# Designing a minibinder for an IrrE N-terminal-like protein

This site asks a binder to pair with the polar backbone of a strand, cover bulky tryptophans and accommodate several charged arginines, all at once. The target is an IrrE N-terminal-like domain-containing protein from Actinomycetes. All structures and binding outcomes here are predictions, with no affinity measurements behind them.

Target sequence: MDTPHPWRWLRDHHPHVLLHWHDLPPGYRGTTDGHSNIWMRRRLVQRERRSTLAHELEHIRRNHRGCQREAVERVVRHHAARWLLPDLGVVLDAVVWARGDFEHAAEELWVDRATVLARLDLRHLHPAEKTLVQRRIDDMVQEMA

Starting binder, 92 residues: MPPIILMQGKSPEETKEEAKELKKQVEEFPNPGVKILILGLPEEEKSEEDREMIKRLKKKILKQLREERKKFKGKDPEYVKFLDFYIKIYEN

Here is the predicted structure of the unmutated complex.
Amino acid sequence: MDTPHPWRWLRDHHPHVLLHWHDLPPGYRGTTDGHSNIWMRRRLVQRERRSTLAHELEHIRRNHRGCQREAVERVVRHHAARWLLPDLGVVLDAVVWARGDFEHAAEELWVDRATVLARLDLRHLHPAEKTLVQRRIDDMVQEMA
Amino acid sequence: MPPIILMQGKSPEETKEEAKELKKQVEEFPNPGVKILILGLPEEEKSEEDREMIKRLKKKILKQLREERKKFKGKDPEYVKFLDFYIKIYEN
């Protein structure tokens, strides 16, 4: 079963990483020291926890220490999104089903809204993927008009 | 060994309820399960094994945070502020 499962990945590849369930400083849903600890904000729902864990695991896989610049964070968000949402067609089907409501699409996909947006970010897509996204979005917009 | 979650909150009662909800949500999704340790529980509500594990983990975490702080002092002020926030929490 190749379904993405960040909790199993943590268990299998990073068994010494400790999870902390805390009130975080304002502006943080999660953070990591890049090697031994992941802190996650309390009171997230499951799809938010899943997305945040995947994001922090990408930092650990990359051994990122300290705060990262926004460009690096965008790459991390994109790679986590590609991991959680490998099939672009499934993502686009969910967005069309939700009539462009990314929050509802995210609920259907078991991720947070930011993950859907990161997956569809044209700046990080291969040319064939970019073309597919543009065509599907254009078709949806025409049908909604 | 299941992933370990350390939980901290204002109220032991609220934290116990949150822990039950978290465990249920994790177990309903095809997840491997987790071990949850609640830091703010009265000593009599913790097993001796859990008390020792929490003590060891807090000591280990503080050592890691302080070492990381030394490495980044003067280099990454935002990260140092984050580390100081958690050092203060785990010292108490």

The binder meets the target with a strand, three helices and their loops. Each variant is made from the running best and compared with it. Target residues are marked as such, and all others belong to the binder.

## Helices 1 and 3 and the nearby loop

L22E replaces a helix 1 leucine that rests against target W21 and R49. The mutation is predicted to impair binding severely and is dropped. No reliable bound arrangement emerges, probably because a carboxylate is costly to bury beside a tryptophan ring, even with an arginine nearby.

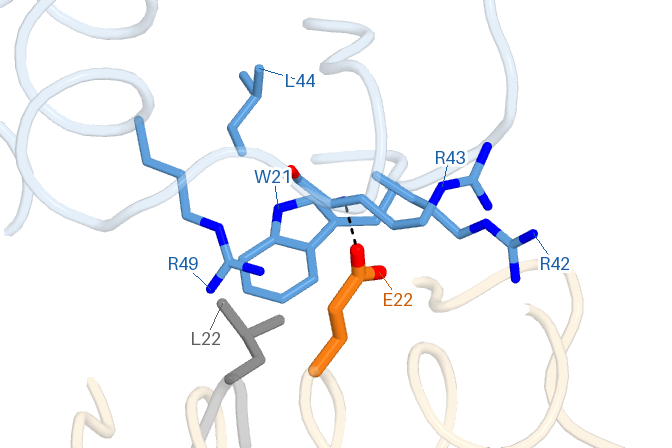
L22E near target W21 and R49, with the old side chain gray, the new one orange and target residues blue. Dashes in these pictures mark polar contacts in a single prediction; the description keeps to bonds found in a majority of the models.

F82L changes a helix 3 phenylalanine lying on target T31 and W39. It is predicted to improve binding and becomes the running best. The leucine touches target P25 and Y28 instead, while F85 reaches target L24 and Y86 hydrogen-bonds to target T31. The smaller side chain may let the helix settle more comfortably.

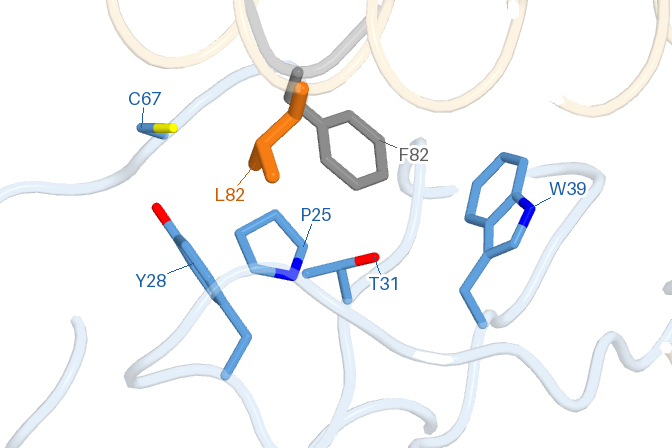
F82L among target P25, Y28, T31 and W39.

Q25E+P30G alters a glutamine that contacts target W7, Q46 and R49, and a loop proline with no lasting partner. Predicted binding improves greatly, and both mutations are carried forward. E25 forms a salt bridge with target R49 and a hydrogen bond with target W7, while the G30 backbone bonds to target R11. Charge pairing, a freer loop or both could be responsible.

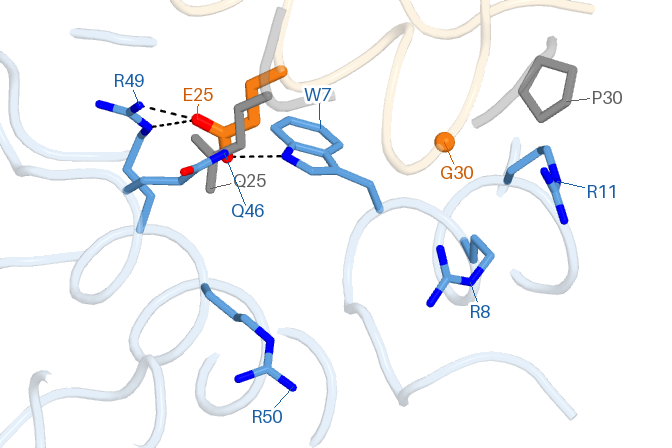
Q25E+P30G with target W7, R11, Q46 and R49.

E18F+E25F exchanges the glutamates that pair with target R42 and R49, respectively. This variant is predicted to impair binding greatly. F18 lies against target W21 and R42, and F25 against target W7 and Q46, but both salt bridges are gone. Aromatic contact seems a poor substitute for charge on this basic surface.

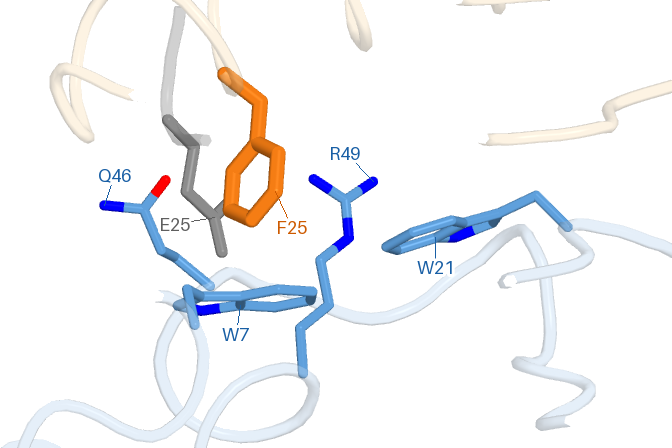
E25F beside target W7, Q46 and R49.

## Around the target's strands

M1G+I61V changes the first residue, which has no stable contact, and a helix 2 isoleucine touching target L18 and H20. The pair is predicted to improve binding and joins the running best. G1 only grazes target P15, V61 keeps just target H20, and N31 gains a hydrogen bond to the backbone of target W7. These shifts do not clearly explain the gain.

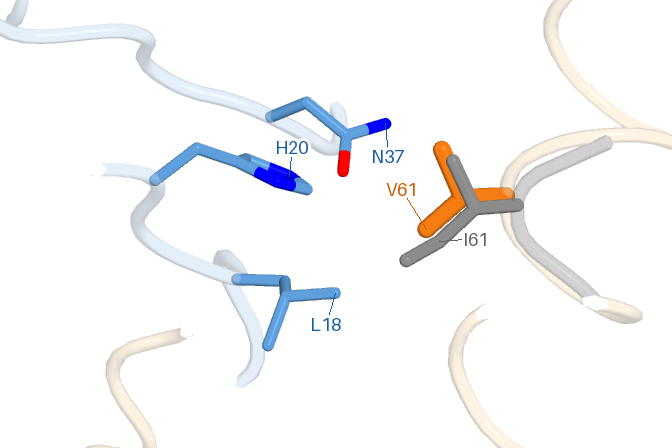
I61V near target L18, H20 and N37.

In Q64M+Y86Q, the original glutamine hydrogen-bonds to target N37, while the tyrosine covers target L24 and W39 and bonds to target T31. Predicted binding is about the same, so the running best stands. Both new side chains lean on target W39, and the methionine's added contact may offset the lost hydrogen bonds.

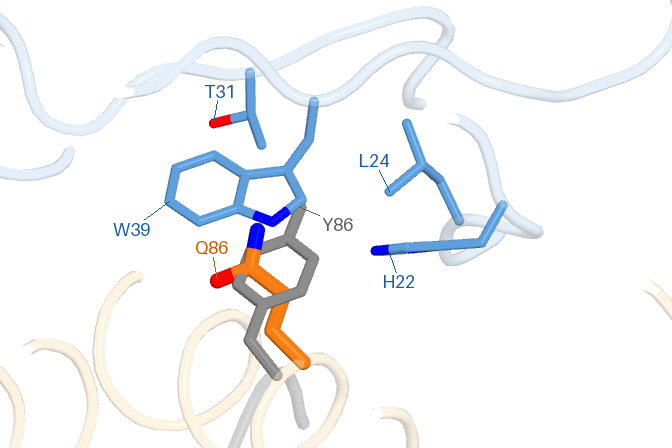
Y86Q with target L24, T31 and W39.

I4M+L65F replaces a strand isoleucine that sits on target L18 and a helix 2 leucine that sits on target W39. Together they are predicted to impair binding. M4 retains the backbone pairing with target L19 but leaves target L18, while F65 touches target N37 and W39. Losing a branched, strand-favoring residue could account for this, as could the added bulk at 65.

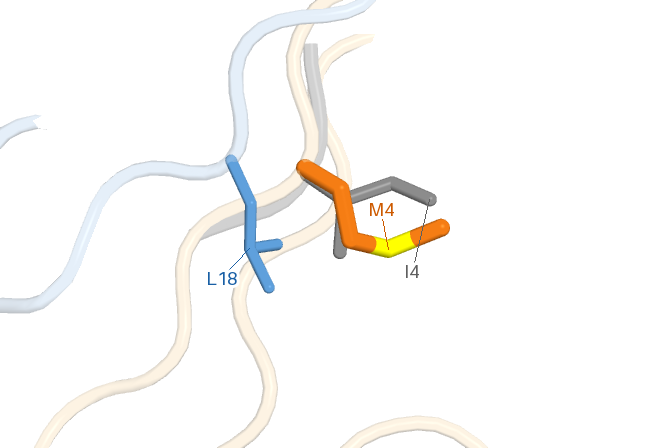
I4M next to target L18.

## The tryptophan surfaces and their rims

L22A shortens the leucine resting on target W21. The change is predicted to impair binding. Alanine still reaches that ring, but E25 no longer lies against target W7, and E14 loses its salt bridge with target R43. Leucine's nonpolar bulk may help position the whole of helix 1.

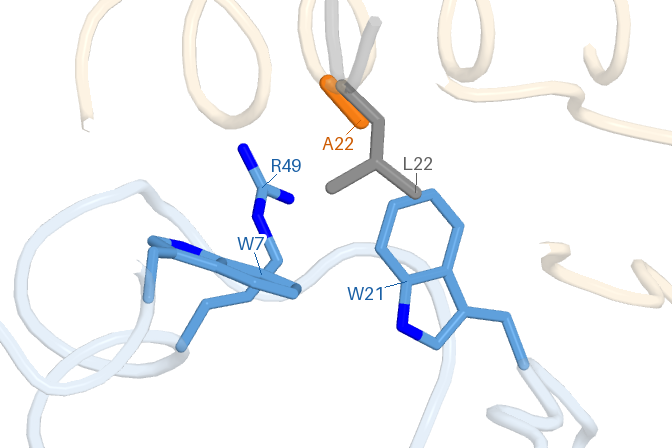
L22A near target W7, W21 and R49.

F29D+E68R changes a loop phenylalanine touching target H5, W7 and W110, and a glutamate paired with target R65. A large impairment of binding is predicted. D29 hydrogen-bonds to target H5 and stays on target W7 but loses target W110. R68 puts a positive charge beside target R65, a plausible source of repulsion, although the two effects cannot be separated.

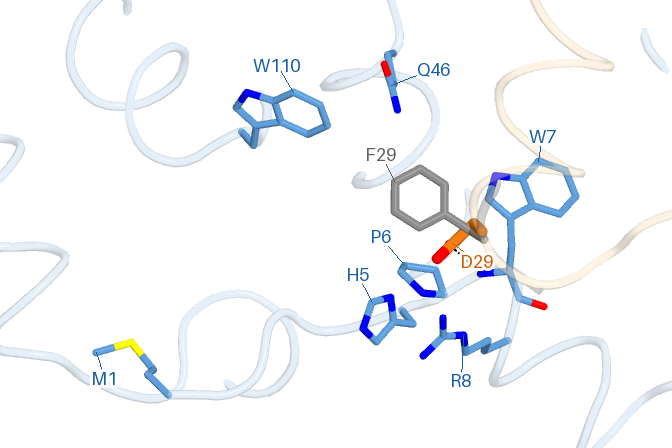
F29D among target H5, W7 and W110.

F29N+Y86A replaces the same phenylalanine along with the tyrosine that contacts target L24, T31 and W39. Binding is predicted to be essentially unchanged, and neither mutation is kept. N29 bonds to target H5 and touches target W7, while A86 still meets target W39. Neither ring appears essential, which suggests that charge at 29 or 68 underlies the F29D+E68R result.

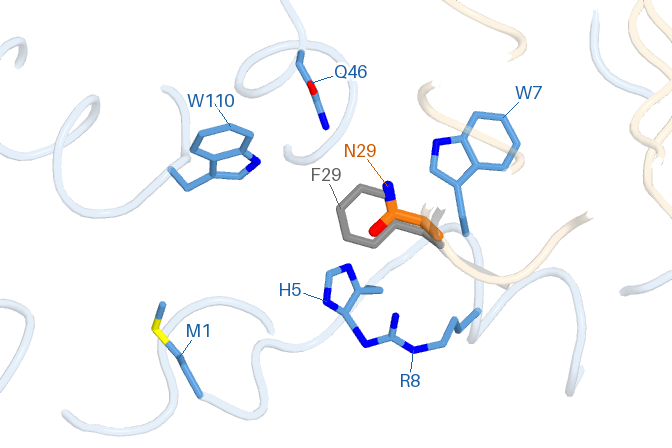
F29N with target H5, W7 and W110.

Y86F+Y90M removes the hydroxyl that bonds to target T31, and replaces a tyrosine that both touches and hydrogen-bonds to target H20 and H22. Predicted binding holds roughly steady, leaving the running best in place. F86 lies against target L24, T31 and W39, while M90 merely brushes target H22. These helix 3 hydrogen bonds seem to add little, perhaps because water can replace them.

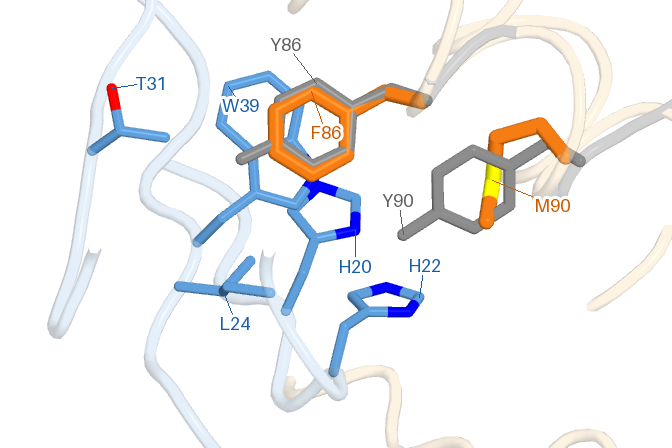
Y86F+Y90M beside target H20, H22, L24, T31 and W39.

## The arginine loop and the helical faces

E18F, on its own, replaces the glutamate that forms a salt bridge with target R42 and bonds to the backbone of target R43. It is predicted to impair binding. The ring turns to target W21 and R49, and M7 and T15 no longer rest on target R42. The glutamate likely organizes the contacts with this loop. The heavier loss with E18F+E25F, on an earlier background, suggests that E25 also contributes.

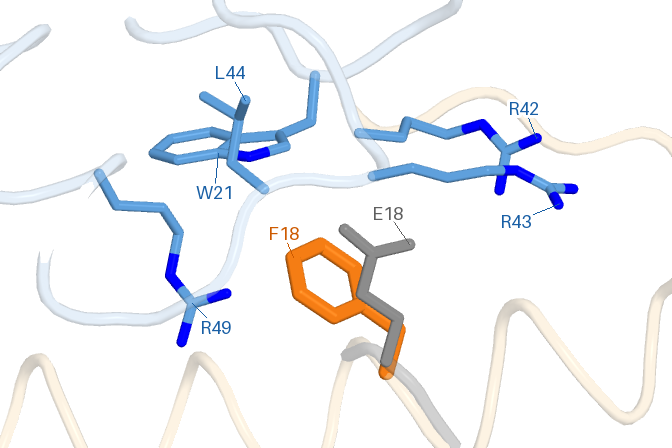
E18F near target W21, R42, R43 and R49.

V61S+L82Y changes the valine on target H20 and the leucine on target Y28. Modelled binding is sharply impaired. Neither new residue holds a consistent contact, and Y86 comes away from target L24. Serine may be too small and polar for its site, and tyrosine too large, in keeping with the preference for leucine over phenylalanine at 82.

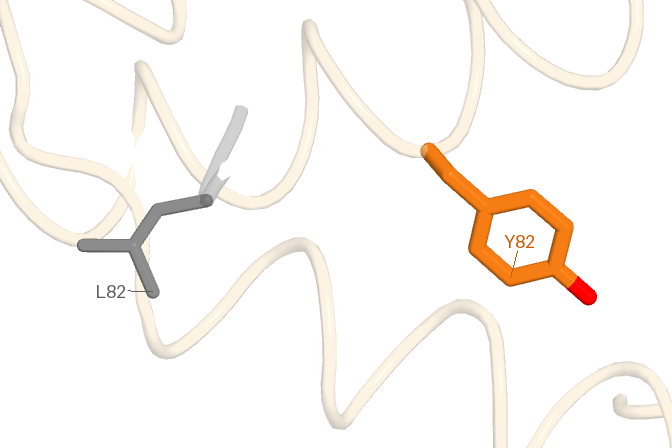
L82Y, with the old binder laid onto the new pose and no target residue close enough to draw.

T15I+L22N replaces a threonine hydrogen-bonded to target R42 and the leucine on target W21. The combination is predicted to impair binding severely. The binder cannot be placed with confidence, so its new contacts are unknown. A polar residue at 22 is a likely cause given L22E and L22A, though losing the threonine hydroxyl may also matter.

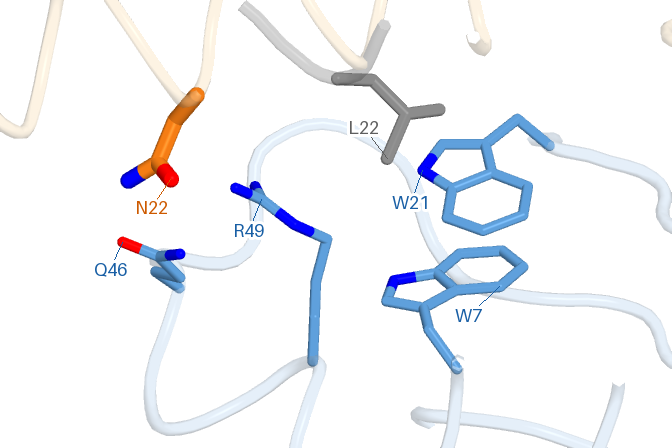
L22N, with the variant laid onto the earlier design's pose, near target W7, W21 and R49.

## The binder strand and the loop after helix 1

L6D+F29K alters a strand leucine that touches target L18 and pairs through its backbone with target L19 and W21, plus the phenylalanine on target H5, W7 and W110. Binding is predicted to be greatly impaired. D6 loses its hold, I4 lets go of target L18 and L19, and K35 pairs with target L19 instead. K29 touches target W7 and bonds through its backbone to target H5. Aspartate, charged and poorly suited to strands, probably disrupts the pairing, though the lysine may share the blame.

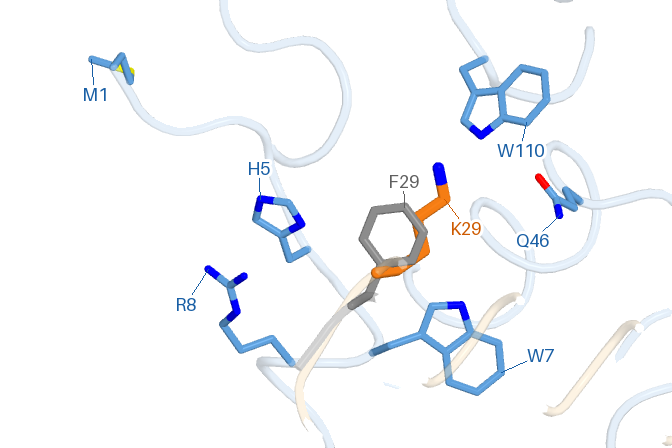
F29K beside target H5, W7, R8 and W110.

I4R+F29L exchanges the isoleucine on target L18 and that same loop phenylalanine. This pair is predicted to impair binding by a wide margin. R4 keeps its backbone bond to target L19 but loses target L18, while L29 retains target W7 and W110. Since I4M gives up the same contact, position 4 is the likelier cause, although no variant isolates it.

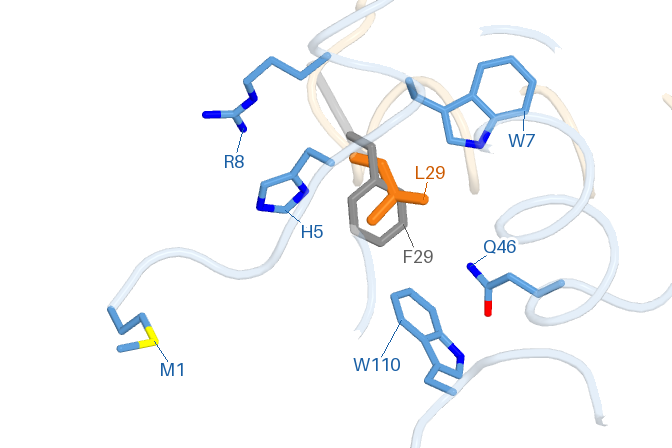
F29L near target H5, W7 and W110.

I5A+F85H changes a strand isoleucine lying on target L19 and W21, and a helix 3 phenylalanine lying on target L24 and P25. The variant is predicted to impair binding. A5 keeps both partners with a smaller side chain, and H85 keeps only target P25. Reduced nonpolar coverage at either site could explain the loss.

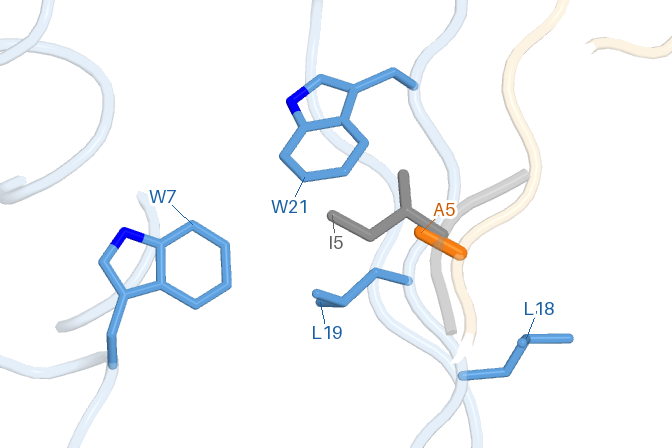
I5A with target W7, L18, L19 and W21.

## The whole interface

The best design overall carries M1G+Q25E+P30G+I61V+F82L. It is predicted to bind far better than the start, and its interface is modelled with confidence.

Final sequence: GPPIILMQGKSPEETKEEAKELKKEVEEFGNPGVKILILGLPEEEKSEEDREMIKRLKKKVLKQLREERKKFKGKDPEYVKLLDFYIKIYEN

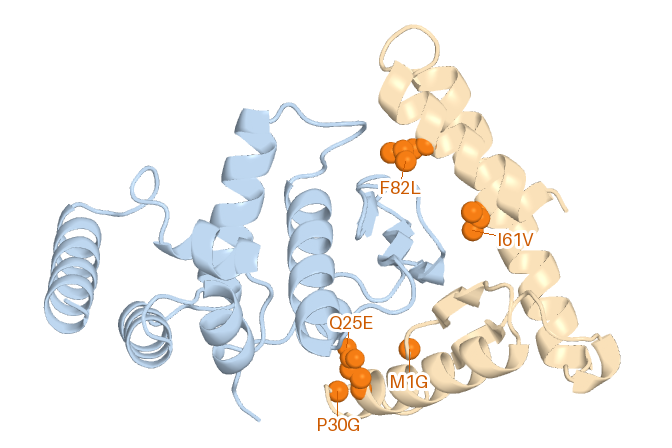
The final complex, with the target pale blue, the binder pale orange and side chains that differ from the start as orange spheres.

The predictions favor a binder strand paired with target L19 and W21, with I4, I5 and L6 supplying branched nonpolar side chains. On helix 1 they favor leucine at 22 against target W21, flanked by glutamates at 18 and 25 for target R42 and R49. Leucine is preferred to phenylalanine at 82. Glycine at 30, valine at 61 and an acid at 68 facing target R65 also fit, though their support, like that for the strand residues and E25, comes from combined mutations.

Positions 64, 86 and 90 appear tolerant, and 29 accepts asparagine alongside Y86A. The predictions argue against small or polar residues at 22 and against trading the helix 1 glutamates for aromatic rings. Less directly, they disfavor charges in the strand, large rings at 82 and a positive side chain beside target R65.